# Minibinder replacements against a Campylobacter ParA family protein

The target is a ParA family protein from Campylobacter.

Target sequence: MVITVTTEKGGSGKSTIAINIAFALKEKQPKAKILLIDCDPQGSINTFDKIRKMDTNLPKIYDLVKDYKLYKENVSIEKAKEIYDYIIFDSGGRATNEMRDTILVSDLAVIPTCPKSELDFDAFGRMMVFFEVTKKLAETIQDMEGINLDKNGKLKTKALAVMSMATSNPLMVKTKTIPYRDNIRKIYTDNTNDIILANNIICERAAFANSISEGKSVVEYVNENHPAYKEIMELTKEILNYKE

Starting binder: SRHKRANFYRLLFKLIKKINDGDPVDEEEAKERIDDFKKYARDFNFDDDEKEIIEEIMRALQEEVDD

Co-folded model of the target and the binder:
């Protein structure tokens, strides 16, 4: 299964989600081979990996590609799919070509969105336009290996929007998060079969920042009763519904 | 301003989704979205990535209209 976690706007928890999905997949499927590919200019996955490797007692969970451009020059996605059960791209920032390329080869584009401001909502709208443009471009690209096309030459990739960095405060949920969710549904996801809003919300929690700072996932850092653990595990269960 | 930009992305998304789904596209609506892009690109100072995406859309729209 090929997944891209992608958005251009910072502060949505993109890399945090990508890391934690990888660890949640390994928790659910201990024999799974997982490849992480860092396509973000900020190199957040590379930084996480460096921190994790300082603790030699931690188990190996994933293989890492630190430079997507060098990877694409030397190894095809089709060859990586022969080795790995899950391939997870972390793409975004101003890396528009990488974002497009990873959507084209993925089964699922996980698109984090922070339900807090009009700036966040505008950025989500740009991602929705970008996704639809990428679908259109897929019809004309003939020289790219591994494009996720159906028998009619249409892009099969689905978009899963995930509300992330959300408040857990009940009053703010009613006044900000729910209206944001309802606007996404009304404008973008209702009456579509390829753009879905995840039922699971990833809240803004210290456990995510603290675990990453130690080179760990929340799956390793907290117990199964912690809200951060439950949110990631339920999101990952929802993601697995799109596995062929 | 911000409301106009959000409305622009919403309308542009709906138009491109119609094209991708094979639904009928009104030529006047498509021209209106092209005009909105030219206006909003100046007024909202789109970055280079946003401009590139929208220019690819406009090229695709022109191809659909010419068919």
């Amino acid at each position: 299964m090929v997944i891209t976690v992608t958005t251009e706007k910072g502060g949505s928890g993109k890399s945090t989600i990508a890391i934690n999905i990888a660890f949640a997949l390994k928790e659910k499927q201990p024999k799974a081979k997982i490849l992480l590919i860092d396509c973000d200019p900020q190199g957040s996955i590379n930084t996480f990996d460096k921190i994790r490797k300082m603790d030699t007692n931690l188990p190996k969970i994933y293989d890492l590609v630190k430079d997507y451009k060098l990877y694409k020059e030397n190894v095809s996605i089709e060859k990586a799919k022969e080795i790995y059960d899950y391939i997870i791209f972390d793409s975004g920032g101003r890396a528009t070509n990488e974002m497009r390329d990873t959507i084209l080869v993925s089964d699922l584009a996980v698109i984090p969105t922070c339900p807090k401001s009009e700036l966040d909502f505008d950025a989500f709208g740009r991602m929705m336009v970008f996704f639809e443009v990428t679908k259109k471009l897929a019809e004309t690209i003939q020289d790219m290996e591994g494009i996720n096309l159906d028998k009619n030459g249409k892009l099969k990739t689905k978009a899963l929007a995930v509300m992330s960095m959300a408040t857990s405060n009940p009053l703010m949920v009613k006044t900000k998060t729910i209206p944001y969710r309802d606007n996404i549904r009304k404008i973008y996801t209702d009456n579509t079969n390829d753009i879905i809003l995840a039922n699971n919300i990833i809240c803004e929690r210290a456990a995510f920042a603290n675990s990453i700072s130690e080179g760990k996932s929340v799956v390793e850092y907290v117990n199964e009763n912690h809200p951060a653990y439950k949110e990631i595990m339920e999101l990952t269960k929802e993601i697995l519904n799109y596995k062929e | 301003s911000r409301h106009k930009r959000a409305n622009f992305y919403r309308l542009l998304f709906k138009l491109i989704k119609k094209i991708n789904d094979g639904d009928p596209v009104d030529e006047e609506e498509a021209k209106e979205r092209i005009d909105d892009f030219k206006k909003y690109a100046r007024d909202f100072n789109f970055d280079d990535d946003e401009k590139e995406i929208i220019e690819e859309i406009m090229r695709a729209l022109q191809e659909e209209v010419d068919d």

All structures and binding outcomes here are computational predictions, and none has been measured.

1. F13V+N20H is predicted to bind much more weakly than the starting design, which remains the running best. In the binder's first helix, F13 nestles among target M128, E132, Y188 and I195, while N20 hydrogen-bonds to target E132. The mutant cannot be placed reliably on the target, so its contacts are unknown. Losing either the large ring or the hydrogen bonds could be responsible.

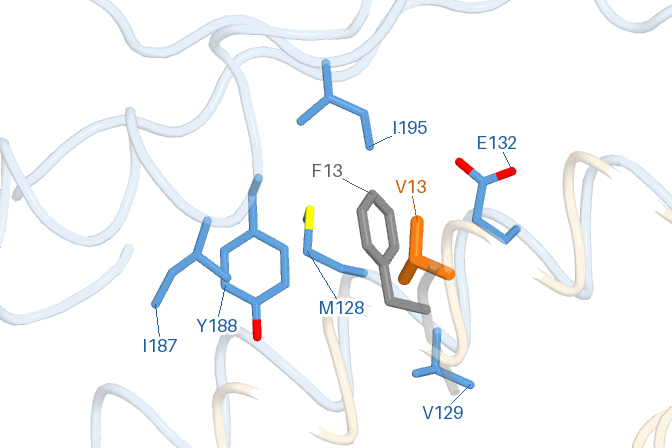
F13V beside target M128, E132, Y188 and I195, with the old side chain in gray, the new one in orange and target residues in blue. The close-ups each come from a single predicted structure, whose polar contacts are dashed; the description keeps to bonds found in a majority of the models.

2. I16M+K17R+I53L is predicted to bind more tightly and becomes the running best. In helix 1, I16 touches only target E132, whereas the longer methionine also reaches V133 and K136. R17 keeps the lysine's salt bridges to target E132 and D194. In helix 3, L53 adds target V129 to its contacts with F130 and V133. Fuller coverage of this target helix probably helps, though no replacement is tested alone.

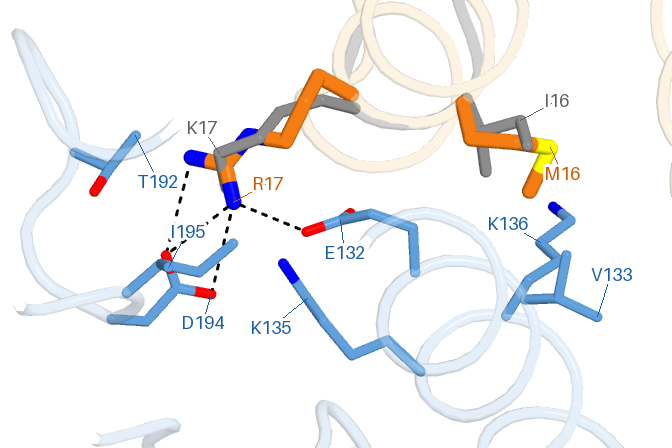
K17R and I16M with target E132, V133, K136 and D194.

3. Y9F+E50D is predicted to destabilize the complex. Y9, in helix 1, lies across target D122, G125, R126 and V129; without the hydroxyl, the ring keeps only the last two. In helix 3, the shorter D50 retains the salt bridge to target R126 but no longer rests against it. Either trimmed side chain may loosen this patch.

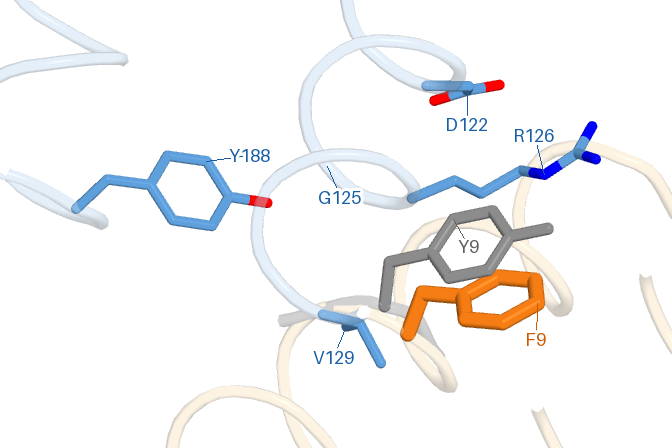
Y9F near target D122, G125, R126 and V129.

4. R5T+Y9F is predicted to be harmful. In helix 1, R5 leans on target D122, while threonine finds no lasting partner. F9 again gives up target D122 and G125. A new salt bridge from binder E64 to target K136 apparently does not compensate. The repeated result suggests a role for the tyrosine hydroxyl, although Y9F has a companion both times.

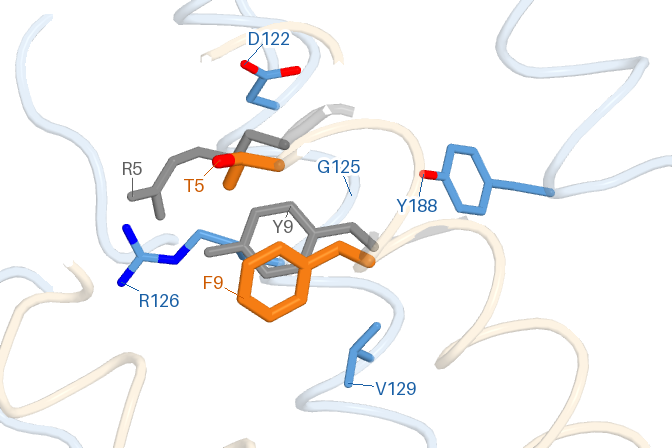
Y9F and R5T with target D122, G125 and R126.

5. H3F+Y9K+L12P is predicted to bind far more weakly. F3, in the N-terminal loop, loses the histidine's faint contact with target E118. K9 forms a salt bridge with target D122 but sacrifices the ring's packing and brings positive charge near target R126. P12 still touches target V129, yet proline may distort helix 1, and the binder shifts on the target.

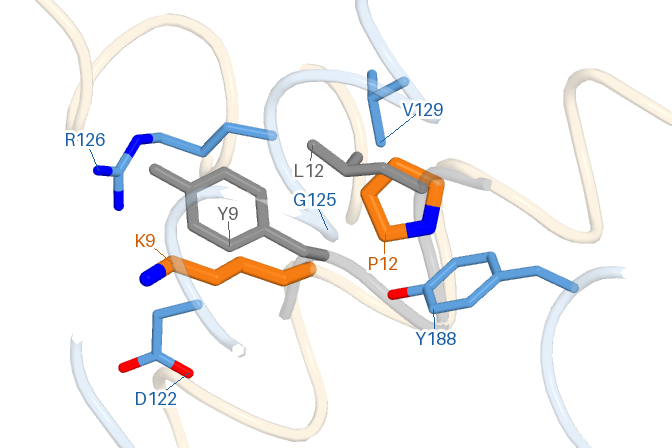
Y9K and L12P beside target D122, R126 and V129.

6. For R2L+Y9L+F13A, the prediction is a strongly destabilized complex. Loop residue 2 moves from target E118 to L119 and D122, and L9 reaches only target R126 and V129. A13 merely grazes the surface where phenylalanine meets target M128, Y188 and I195. Vacating that hydrophobic site is a plausible part of the loss.

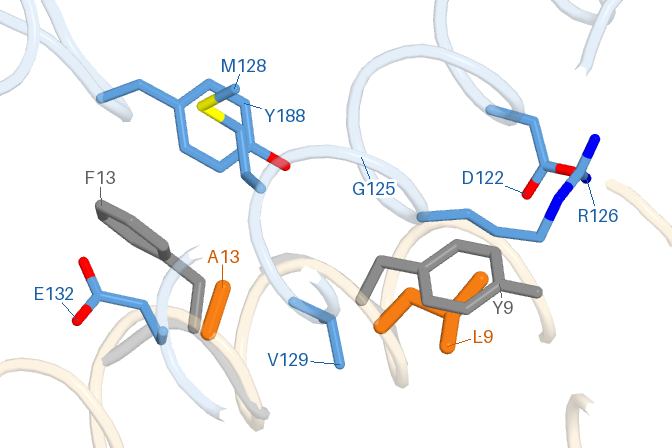
F13A and Y9L with target R126, M128, V129, E132 and Y188.

7. R17M+I57Q is predicted to be very harmful. Methionine still lies against target E132 and T192 but, being neutral, loses the salt bridges to E132 and D194. In helix 3, Q57 trades hydrophobic contact with target V133 for a hydrogen bond to K136. The binder also changes position, which suggests that the lost charge pairs or packing help to seat it.

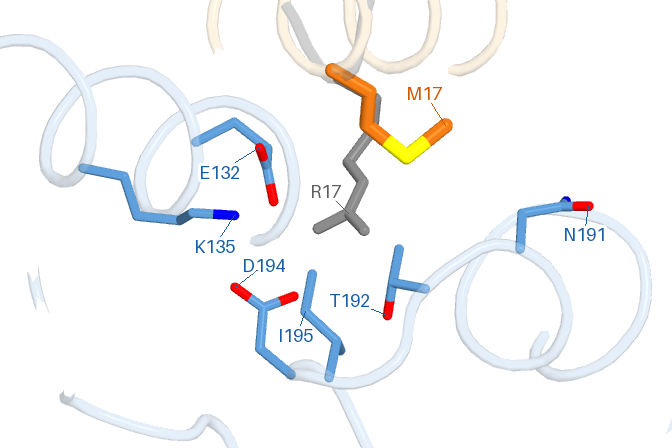
R17M near target E132, T192 and D194.

8. I19L+N20D is predicted to bind much more weakly. I19, in helix 1, rests on target K136, a contact that leucine fails to hold. D20 gains a salt bridge to target K135 but loses the asparagine's hydrogen bonds and sits near the acidic target residues E132 and E139. A neutral amide, able to donate hydrogen bonds, probably suits these surroundings better.

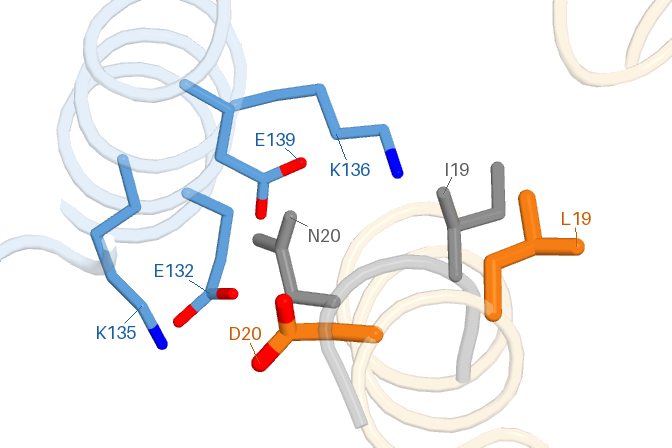
N20D and I19L with target E132, K135, K136 and E139.

9. Y9D+R17Y is predicted to destabilize the complex greatly. D9 only brushes target R126 and V129, where tyrosine lies broadly. Y17 stays against target E132 and T192 and hydrogen-bonds to the backbone of N193, but cannot replace the arginine's salt bridges. Reduced packing and lost charge pairing may both contribute.

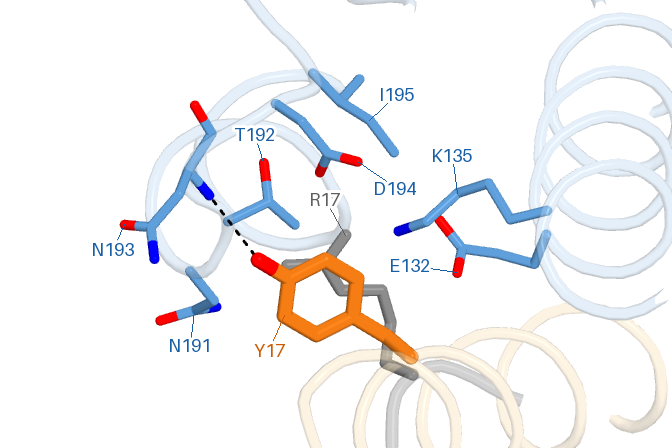
R17Y beside target E132, T192, N193 and D194.

10. With Y9R+R17K, the binder is predicted to bind more weakly. R9 pairs with target D122 and touches G125 and R126, but lets go of V129, while binder R5 leaves target D122. K17 restores the starting residue and has the same partners as arginine. The contacts therefore point toward position 9, without excluding a cost at 17.

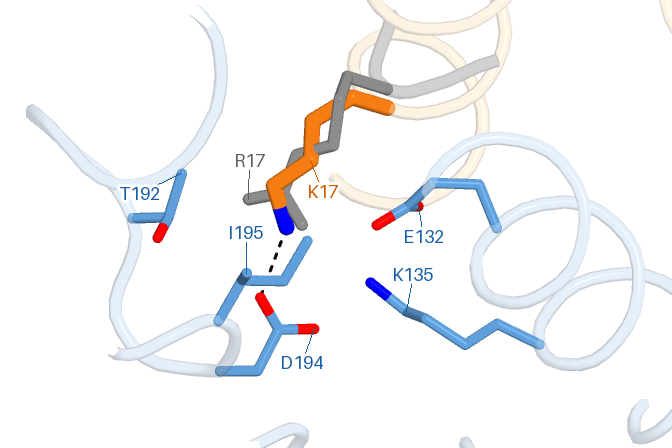
R17K with target E132, K135, T192 and D194.

11. Y9A+E50K+L53P is predicted to be harmful. A9 touches only target G125. The charge reversal at 50 breaks the salt bridge to target R126 and puts lysine next to the positive target residue R100. P53 leaves target V129, F130 and V133 for L137 and may bend helix 3. The binder settles differently, making these effects hard to separate.

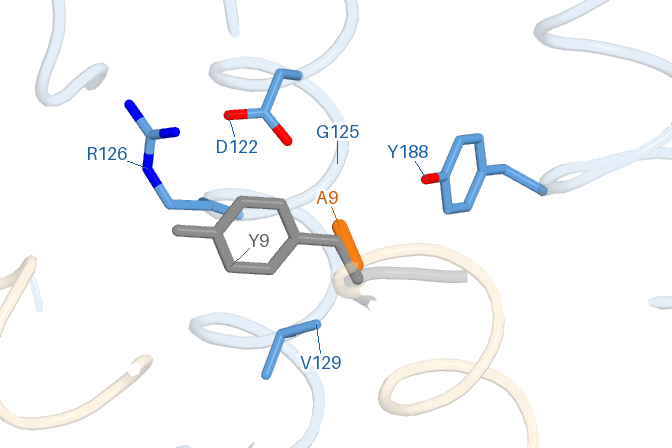
Y9A near target D122, G125, R126 and V129.

12. L12M+A60F is predicted to stabilize the complex, and both replacements join the running best. M12 contacts target V129 just as leucine does. In helix 3, A60 has no lasting contact, whereas phenylalanine reaches target K136 and L137. The added nonpolar contact is the likelier explanation, although M12 may contribute.

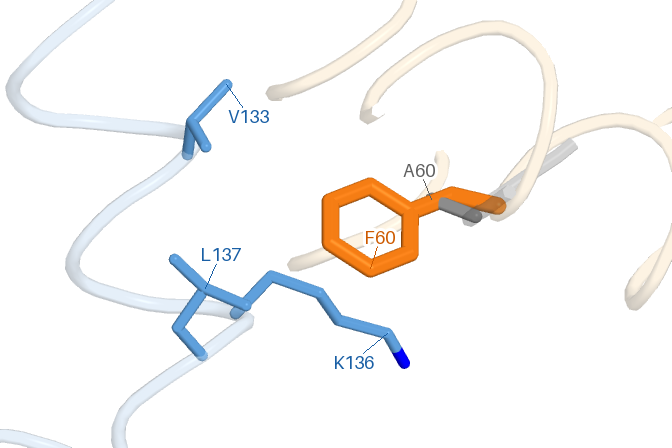
A60F with target V133, K136 and L137.

13. A6G+I57V is predicted to be helpful and is carried forward. A6, in helix 1, touches target F121 and makes a backbone hydrogen bond to target D122, while glycine only skims D122. Valine likewise reduces the packing of I57 on target V133 to a light touch on V129 and V133. These diminished contacts do not explain the gain.

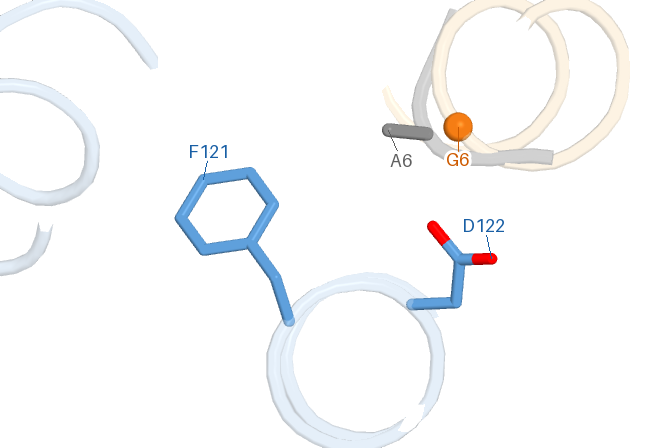
A6G beside target F121 and D122.

14. M16E+E56W is predicted to bind far more weakly. M16 spans target E132, V133 and K136, but glutamate hardly reaches the first two. In helix 3, W56 loses the salt bridge to target R100 and the contact with V133. Binder I19 and L53 lose packing too. A charged residue at 16 and a bulky one at 56 may both fit poorly around target V133.

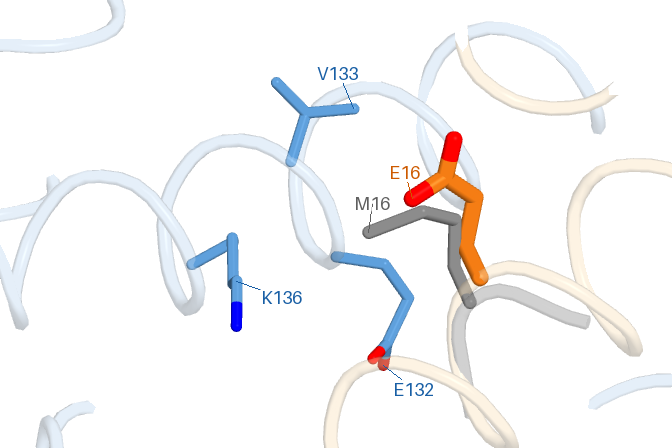
M16E with target E132, V133 and K136.

15. R2A+I19Y is predicted to destabilize the complex severely. R2 only grazes target E118 and D122, and alanine settles against E118. Y19 loses the contact with target K136, as leucine does in mutant 8. The shape of isoleucine may matter here, though these modest contact changes do not fully account for so large a loss.

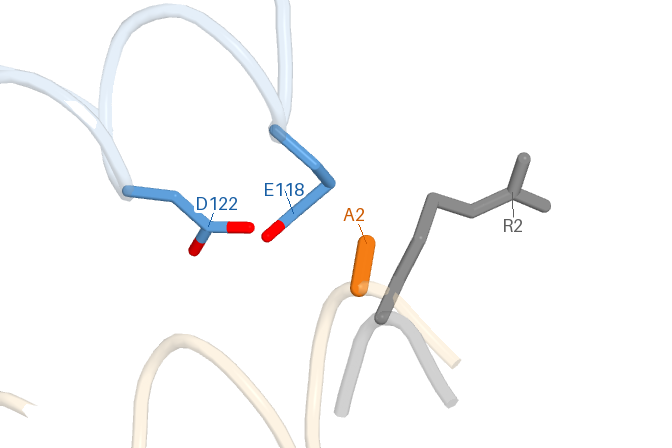
R2A near target E118 and D122.

16. H3T+A41L is predicted to bind more tightly and takes over as the running best. Where H3 scarcely meets target E118, threonine sits against it and hydrogen-bonds to target D122. Position 41, in helix 2, has no lasting target contact before or after. The new loop contacts offer an explanation, but leucine could also help within the binder's own fold.

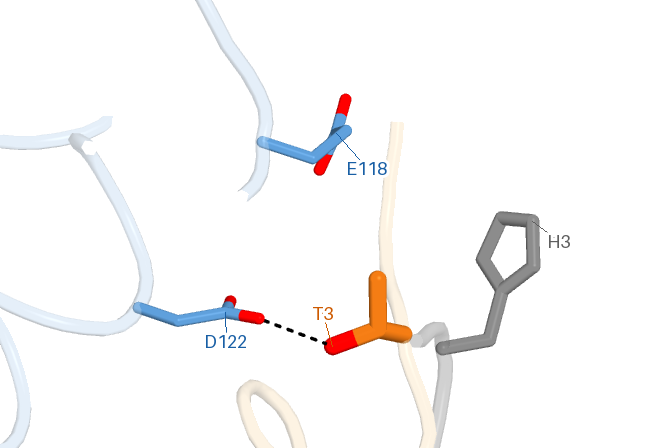
H3T with target E118 and D122.

17. Y9N+R10A+D66A is predicted to be harmless, with binding about unchanged, and is not carried forward. N9 gives up packing on target R126 and V129 but keeps G125 and hydrogen-bonds to the backbone of D122, which may compensate. In helix 1, A10 retains little of the arginine's contact with target I187. Position 66, in helix 3, has no steady target partner in either form.

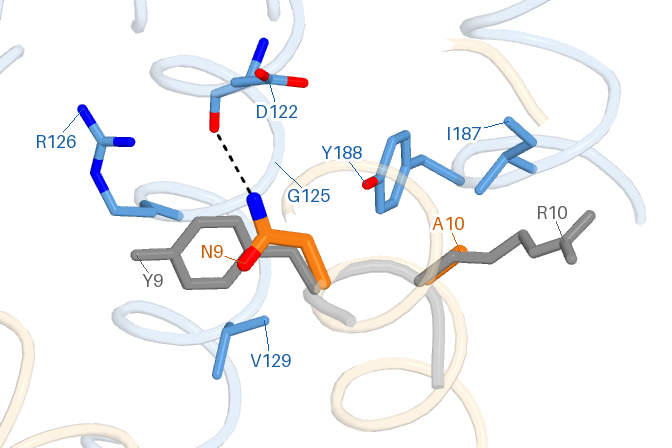
Y9N and R10A beside target D122, G125, I187 and Y188.

The best design overall is mutant 16, which carries H3T+A6G+L12M+I16M+K17R+A41L+I53L+I57V+A60F. It is predicted to bind much more tightly than the starting design, with a confidently modelled interface.

Final binder: SRTKRGNFYRLMFKLMRKINDGDPVDEEEAKERIDDFKKYLRDFNFDDDEKELIEEVMRFLQEEVDD

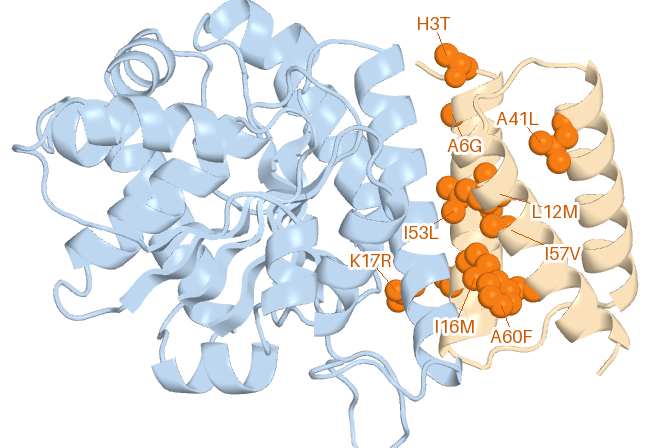
The whole final complex, with the target in pale blue, the binder in pale orange and side chains that differ from the start as orange spheres.

The predictions favor a binder whose first and third helices cover target V129, F130, V133, K136 and L137 with nonpolar side chains: methionine at 12 and 16, isoleucine at 19, leucine at 53 and phenylalanine at 60. They also favor a large ring at binder position 13, against target M128, Y188 and I195. Since every mutant combines replacements, these individual preferences are inferences.

Around that core, the favored polar groups are a positive residue at 17 for target E132 and D194, a neutral amide at 20 for target E132, and glutamates at 50 and 56 for target R126 and R100, respectively. Threonine at 3 appears to suit target E118 and D122. At binder position 9, tyrosine and asparagine, both neutral and able to hydrogen-bond, appear acceptable, while every mutant with a charged or purely nonpolar residue there is predicted to bind more weakly.

The predictions argue against shrinking binder F13, reshaping I19, removing the charge at 17, placing acids at 16 or 20, reversing the charge at 50 and putting proline in the contacting helices. Not every contact needs to be kept, since the favored design has the smaller glycine at 6 and valine at 57.